Target, a STAS domain-containing protein from Leptospira: MQELPYEIEQEKVNGTVIVQIKGRMESGPLDKITQTILDEMIAPDRKFLVLDFSELRYISSLGIRMILDVKMSLQKKSKEVALVGVSSSISQVFHLLGLSGAFQFYDSRQDALKYYEENSKK

Starting nanobody, numbered sequentially rather than by an antibody scheme: QVQLQESGGGLVQAGDSLRLSCTTSGSTSDLKAIGWFRQAPGEEREFGASINTVGFKDYADSVKGRFTISRDNAKNTVYLQMNSLKAEDTAVYYCAASESWSVDDVSSFPYWGQGTQVTVSS

The two are predicted to dock like this:
Amino acid sequence: MQELPYEIEQEKVNGTVIVQIKGRMESGPLDKITQTILDEMIAPDRKFLVLDFSELRYISSLGIRMILDVKMSLQKKSKEVALVGVSSSISQVFHLLGLSGAFQFYDSRQDALKYYEENSKK
Amino acid sequence: QVQLQESGGGLVQAGDSLRLSCTTSGSTSDLKAIGWFRQAPGEEREFGASINTVGFKDYADSVKGRFTISRDNAKNTVYLQMNSLKAEDTAVYYCAASESWSVDDVSSFPYWGQGTQVTVSS
């Protein structure tokens, strides 16, 4: 098996799961990556997913479709997804696909975590 | 049967580096994640790091930034590179394997190695 052109690092902060994707997300086992993220989000107290793109150098349209699939699956269970650290070049891929309005964007993990903390109390 | 073999433990000085290896053999086709745990005398086994077959990595806060987990699929081997070792890292290190991509703690891992001693003297 070849070394993957991406790395995924995860972290849990209270009811938030943080998944940081690093490198190049062009292809790969996207269905298994989706399932792994959904499995991490099964517990009822895990209501918020943060996808951290601050070290993501490239994402393909298939990769963005995977992100949308994750969001749609979690939305059915009243769980929210935010994207953080999206570069201008990657933001343009979202724009070209007509998906800029489909996601909540924050500059940093801290901004997204602050939002979720404030909203989880409501 | 799944068998796990740790290697690379030893006695080192604080500040040194050490690389542990975990080789899996036997009926390994269903294995999806490998984790490293450690146990100091009189304490419970503590999660250190994990890696799954689709690129997810997780680290305990106590080792993040100092330890790096990696995988060589051709050799069925997972490595734990331990840098900037401290006396507090002294423990028996165990590798463990799971048939799940999403893993959290000892209960996620049905298969265990025998352990390798790491001793860090100041």
């Amino acid at each position: 098996m070849q070394e993957l052109p991406y790395e995924i690092e995860q972290e849990k902060v209270n009811g938030t799961v943080i998944v940081q994707i690093k490198g190049r997300m062009e292809s790969g086992p996207l269905d298994k990556i989706t399932q792994t993220i959904l499995d991490e989000m099964i517990a009822p107290d895990r209501k918020f997913l943060v996808l951290d793109f601050s070290e993501l150098r490239y994402i393909s349209s298939l990769g963005i479709r995977m992100i949308l699939d994750v969001k749609m699956s979690l939305q059915k269970k009243s769980k929210e997804v935010a994207l953080v650290g999206v570069s201008s070049s990657i933001s343009q891929v979202f724009h070209l696909l007509g998906l800029s309005g489909a996601f909540q964007f924050y500059d940093s993990r801290q901004d997204a975590l602050k939002y979720y903390e404030e909203n989880s109390k409501k | 049967q799944v068998q796990l073999q740790e290697s690379g433990g030893g006695l080192v000085q604080a500040g040194d580096s050490l690389r542990l290896s975990c080789t899996t053999s036997g009926s390994t086709s269903d294995l999806k994640a490998i984790g490293w745990f450690r146990q100091a005398p009189g304490e419970e086994r503590e999660f250190g790091a994990s890696i799954n077959t689709v690129g997810f990595k997780d680290y305990a806060d106590s080792v993040k930034g100092r330890f790096t987990i990696s995988r060589d699929n051709a050799k069925n081997t997972v490595y734990l590179q331990m840098n900037s070792l401290k006396a507090e890292d002294t423990a028996v290190y165990y590798c463990a394997a799971s048939e799940s991509w999403s893993v959290d703690d000892v209960s996620s891992f049905p298969y265990w190695g025998q352990g390798t001693q790491v001793t860090v003297s100041s």

All structures and effects on binding are computed predictions, with no experimental test behind them.

## Step 1: V54L/F56N/K57F

In the binder's CDR2, V54 touches target P29, K32 and I33; F56 lies against target I8, I33, T36 and I37; and K57 forms a salt bridge with target E7. Predicted affinity decreases sharply, so the starting design remains the baseline. No reliable complex emerges, perhaps because small, polar asparagine cannot cover the isoleucine patch.

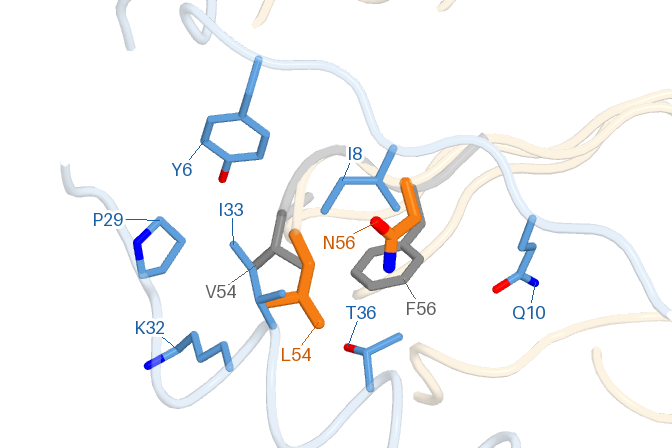
V54L/F56N overlaid on the starting pose near target I8, P29 and I33, with old side chains gray, new ones orange and target residues blue. Each close-up shows one of several predicted models, with close polar atoms joined by dashes; a bond that most other predictions lack is treated as absent in the text.

## Step 2: F56M/D58Y

These changes replace the ring on the isoleucine patch and an aspartate touching target Q10. They are expected to hurt badly. The binder's placement becomes uncertain, possibly because flexible methionine fits the patch less well than a flat ring.

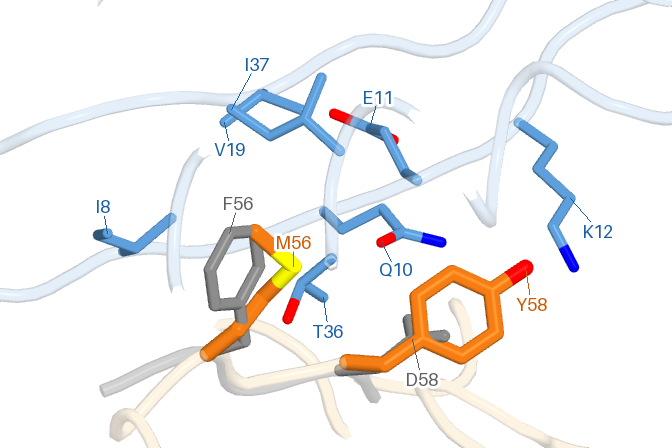
F56M/D58Y beside target I8, Q10 and K12.

## Step 3: F56M/S102R

F56M now accompanies a change in CDR3, where S102 hydrogen-bonds to target E40. The pair is predicted to weaken binding greatly. There is no dependable structure to inspect, but F56M is the suspect shared with step 2.

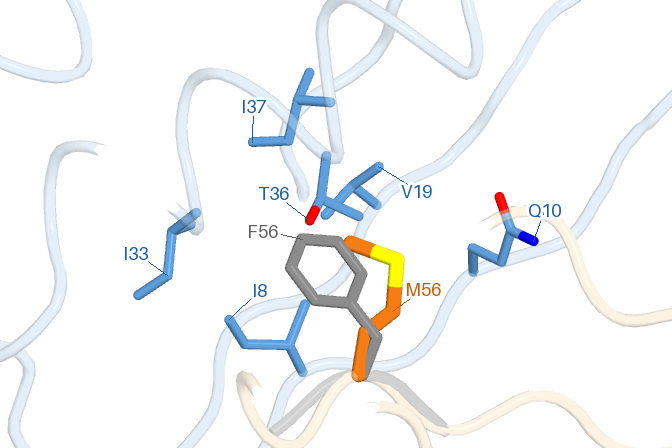
F56M among target I8, I33 and I37.

## Step 4: K57R/D58E/S102R

The original residues contact target E7, Q10 and E40, respectively. Predicted affinity decreases. Binder E58 gains a salt bridge to target K12, but R57 loses the one to E7, and R102 sits by target D39 and the like-charged R46. The lost links to E7 and E40 may together outweigh the gain.

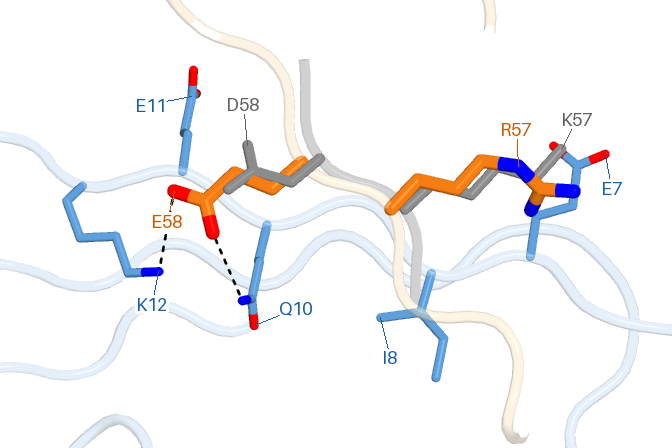
K57R/D58E along target E7, Q10 and K12.

## Step 5: F56M/K57R

Binder F56 covers the hydrophobic patch, while K57 pairs with target E7 and makes backbone hydrogen bonds to I8 and Q10. A large decrease in predicted affinity follows. The binder again has no clear placement, plausibly for want of the ring.

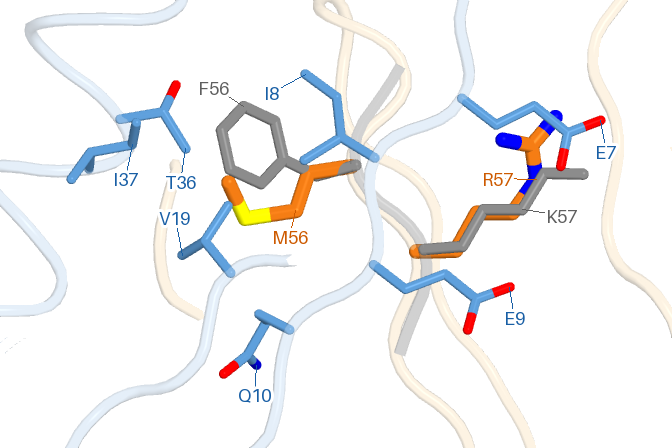
F56M/K57R near target E7, I8 and I37.

## Step 6: K57R/W101R/S102R

Binder W101 rests on target K32 and T36, while K57 and S102 engage target E7 and E40. Changing all three is expected to hurt. R57 keeps its contacts and R102 forms a salt bridge with E40, but R101 and R102 lie near the target's positive K32 and R46. These mixed contacts single out no cause.

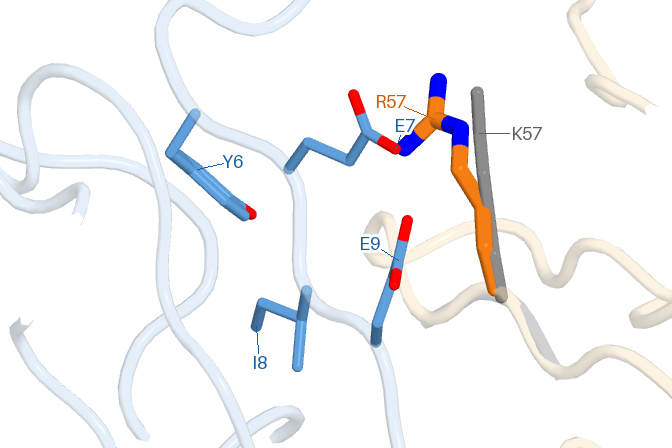
K57R beside target E7 and I8.

## Step 7: D58E/W101R/V103L

Binder D58 touches target Q10, W101 covers target K32 and T36, and V103 only grazes target E40. Predicted affinity increases, and all three changes enter the baseline.

E58 hydrogen-bonds to Q10 and forms a salt bridge with target K12, while L103 also meets Q10. Their longer reach may offset R101 sitting near positive K32, along with the loss of the S102 bond to target E40 and the V54 contact with target I33.

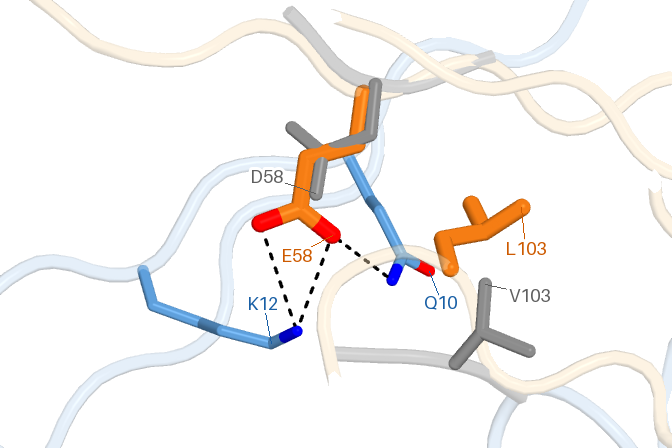
D58E/V103L with target Q10 and K12.

## Step 8: R101T/S102N/L103F

In CDR3, R101 leans on target K32, S102 brushes target E40, and L103 contacts target Q10. This combination is predicted to weaken binding substantially. F103 still meets Q10, but T101 and N102 hardly reach the target. Binder G55 also loses its backbone bond to target I8, suggesting that the disturbance spreads to CDR2.

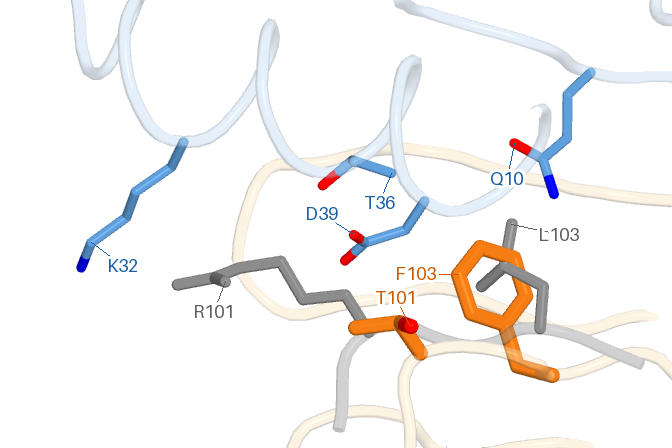
R101T/L103F near target Q10, K32 and D39.

## Step 9: V54F/K57R

Binder V54 touches target P29 and K32, and K57 pairs with target E7. Predicted affinity decreases with the larger residues. Both keep their contacts, while binder R101 shifts from K32 to target T36 and D39. Extra bulk at 54 may fit poorly, though the contacts offer no clear explanation.

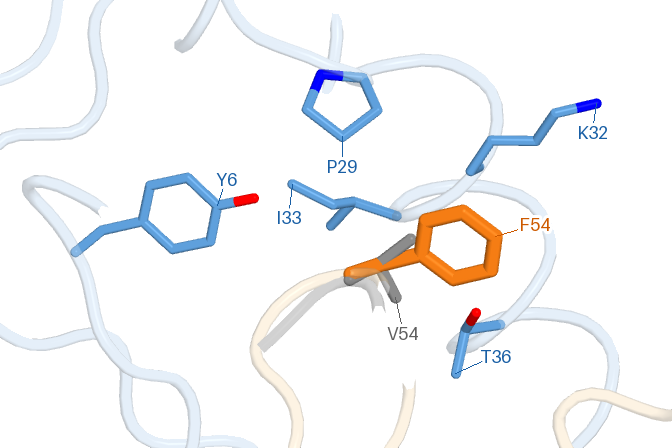
V54F beside target Y6, P29 and K32.

## Step 10: L31I/N52S/F56M

Binder L31 has no stable target contact, N52 skims target T36, and F56 occupies the isoleucine patch. The changes are expected to hurt considerably. M56 lies toward target I8, E9, Q10 and V19, leaving the helix, and backbone bonds to target Y6 and I8 from V54 and G55 disappear. The phenyl ring probably helps seat CDR2 by spanning strand and helix.

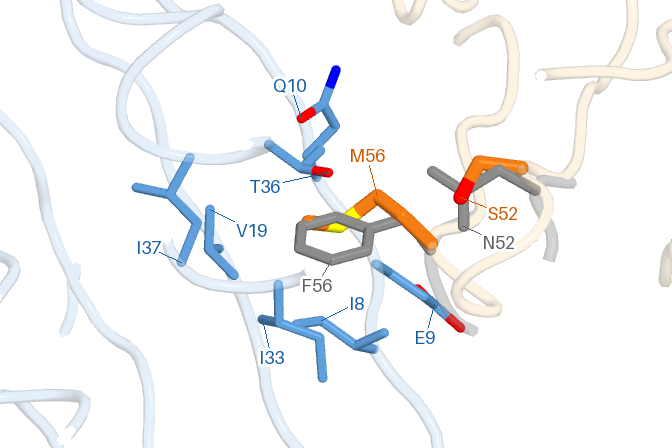
F56M/N52S near target I8, V19 and T36.

## Step 11: K32E/Y59H

The binder's own K32, in CDR1, makes no lasting contact, while Y59 rests against target E9. This pair is predicted to strengthen binding and joins the baseline. H59 hydrogen-bonds to E9, a plausible gain because histidine can donate to a carboxylate. Binder E32 has no steady partner, but an indirect contribution remains possible.

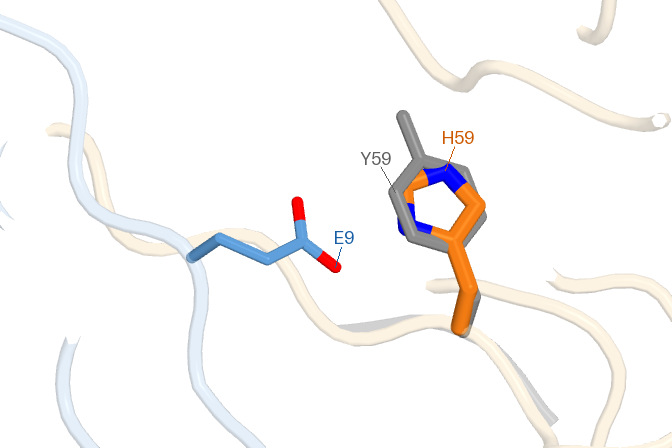
Y59H next to target E9.

## Step 12: G55V/F56L

Binder G55 bonds to the backbone of target I8, and F56 lies against that same residue. Predicted affinity decreases steeply. No trustworthy arrangement is found; branched valine may strain the loop, and leucine may cover the patch poorly.

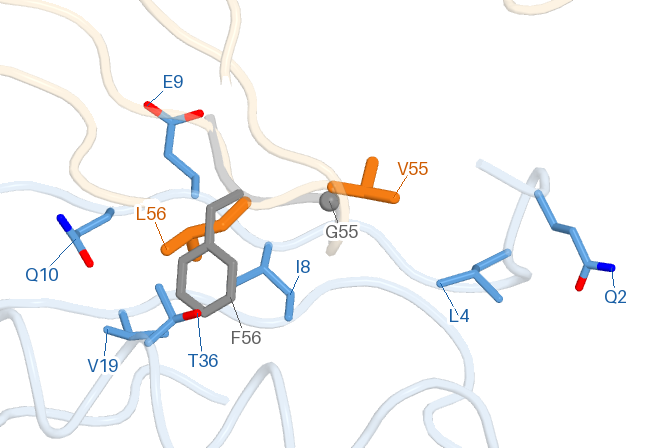
G55V/F56L near target L4, I8 and V19.

## Step 13: S102R/S108L

Binder S102 only brushes target E40, and S108 has no consistent contact. The changes are expected to help, and both are carried forward. R102 reaches target D39 and forms a salt bridge with E40, while binder F56 gains contact with target Q10. Attraction to this acidic pair probably outweighs repulsion from target R46, though L108 may also contribute. The earlier S102R designs carried different companion changes.

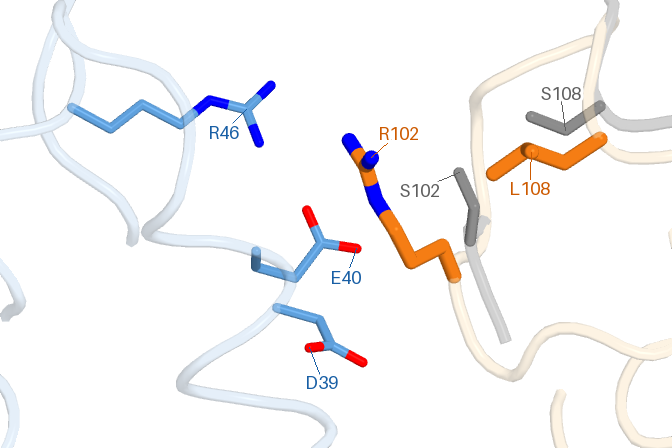
S102R/S108L with target D39, E40 and R46.

## Step 14: G55W/E58R

Binder G55 pairs with the backbone of target I8, and E58 engages target Q10 and K12. Predicted affinity decreases. W55 keeps the backbone bond and adds contact with target L4 and Y6, but R58 scarcely meets the target, and binder R102 loses its salt bridge to E40. Reversing the charge facing K12 likely costs more than the new packing returns.

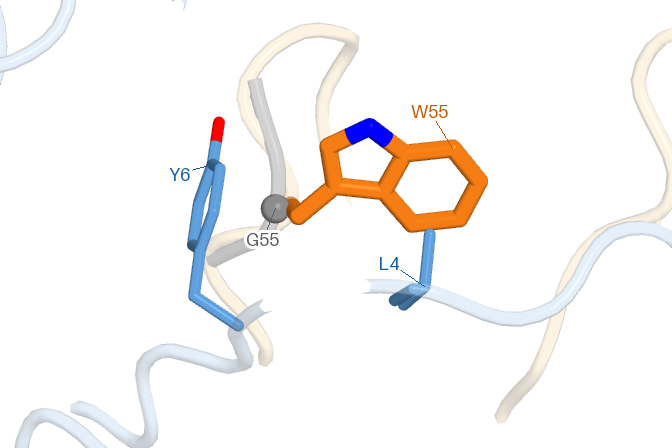
G55W beside target L4 and Y6.

## Step 15: F56W/R101K/R102K

In the baseline, F56 spans strand and helix, R101 hydrogen-bonds to target T36, and R102 pairs with target E40. Binding is predicted to weaken greatly. Without a reliable complex, an oversized ring and the shorter reach of the lysines both remain possible causes.

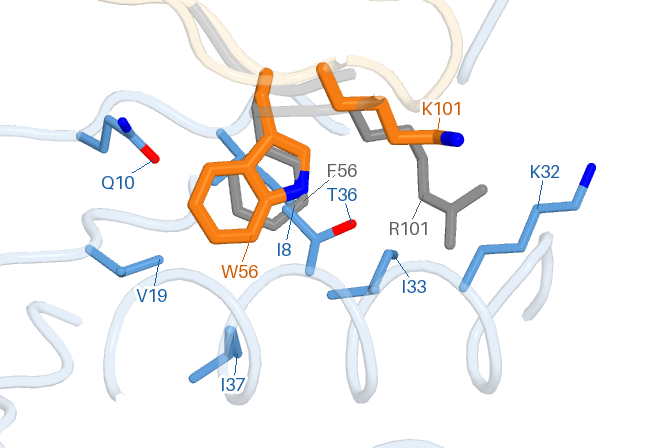
F56W/R101K near target I8, K32 and T36.

## Step 16: F56W/D104E

Binder F56 fills the patch, and D104 forms a salt bridge with target K12 close to target E40. These changes are expected to hurt severely. W56 keeps the old contacts, adds target V19 and hydrogen-bonds to target Q10. E104 retains the salt bridge, though binder E58 no longer presses against K12. The contacts do not explain so large a loss.

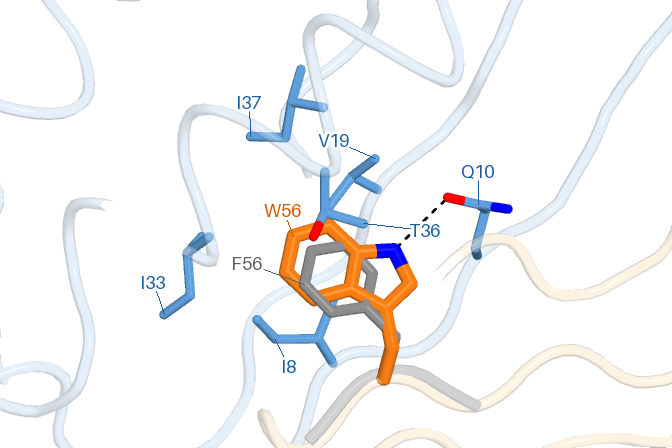
F56W among target Q10, V19 and I33.

## Step 17: V54L/L103I

Binder V54 touches target P29, K32 and I33, while L103 now only grazes target Q10 and E40. Predicted affinity decreases, leaving the baseline unchanged. L54 keeps the same partners and I103 meets Q10, but binder F56 and E58 lose packing against target Q10 and K12, respectively. The altered shapes may nudge these neighbors aside.

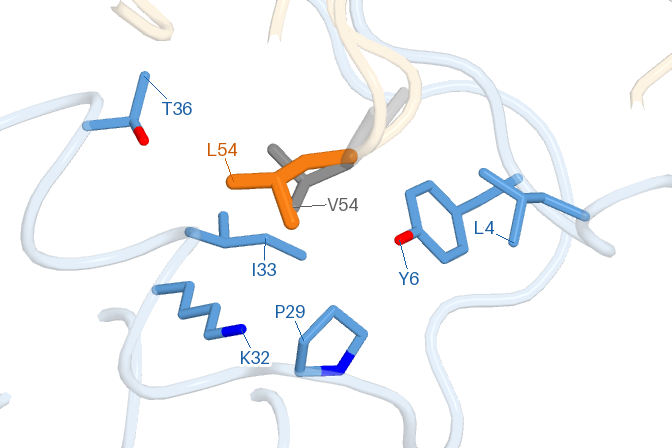
V54L beside target P29, K32 and I33.

## The resulting design

The best design comes from step 13 and carries K32E/D58E/Y59H/W101R/S102R/V103L/S108L. Its interface is modeled with confidence, and its predicted affinity is far higher than at the start.

Final sequence: QVQLQESGGGLVQAGDSLRLSCTTSGSTSDLEAIGWFRQAPGEEREFGASINTVGFKEHADSVKGRFTISRDNAKNTVYLQMNSLKAEDTAVYYCAASESRRLDDVSLFPYWGQGTQVTVSS

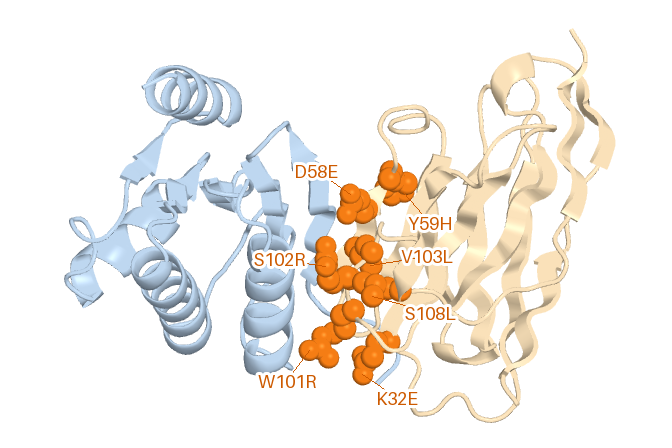
The final complex, with the target pale blue, the binder pale orange and side chains that differ from the start as orange spheres.

## What this target wants

The predictions favor a CDR2 that pairs with the target's strand, using the backbones of V54, G55 and K57 to bond to target Y6, I8 and Q10. Phenylalanine at 56 appears to anchor this arrangement between target I8 and the helix bearing I33, T36 and I37.

Around that core, they favor complementary polar side chains: acidic E58 and D104 facing target K12, a hydrogen-bond donor such as H59 for target E9, and basic K57, K64 and R102 for target E7, E11 and E40, respectively. Binder R101 and L103 are compatible with this fit. Every gain comes from combined changes, so individual credit is an inference.

The predictions argue most strongly against replacing F56: every design with asparagine, methionine, leucine or tryptophan there fares far worse. They also disfavor the tested combinations that enlarge binder positions 54 or 55, include K57R, or put a positive charge at 58.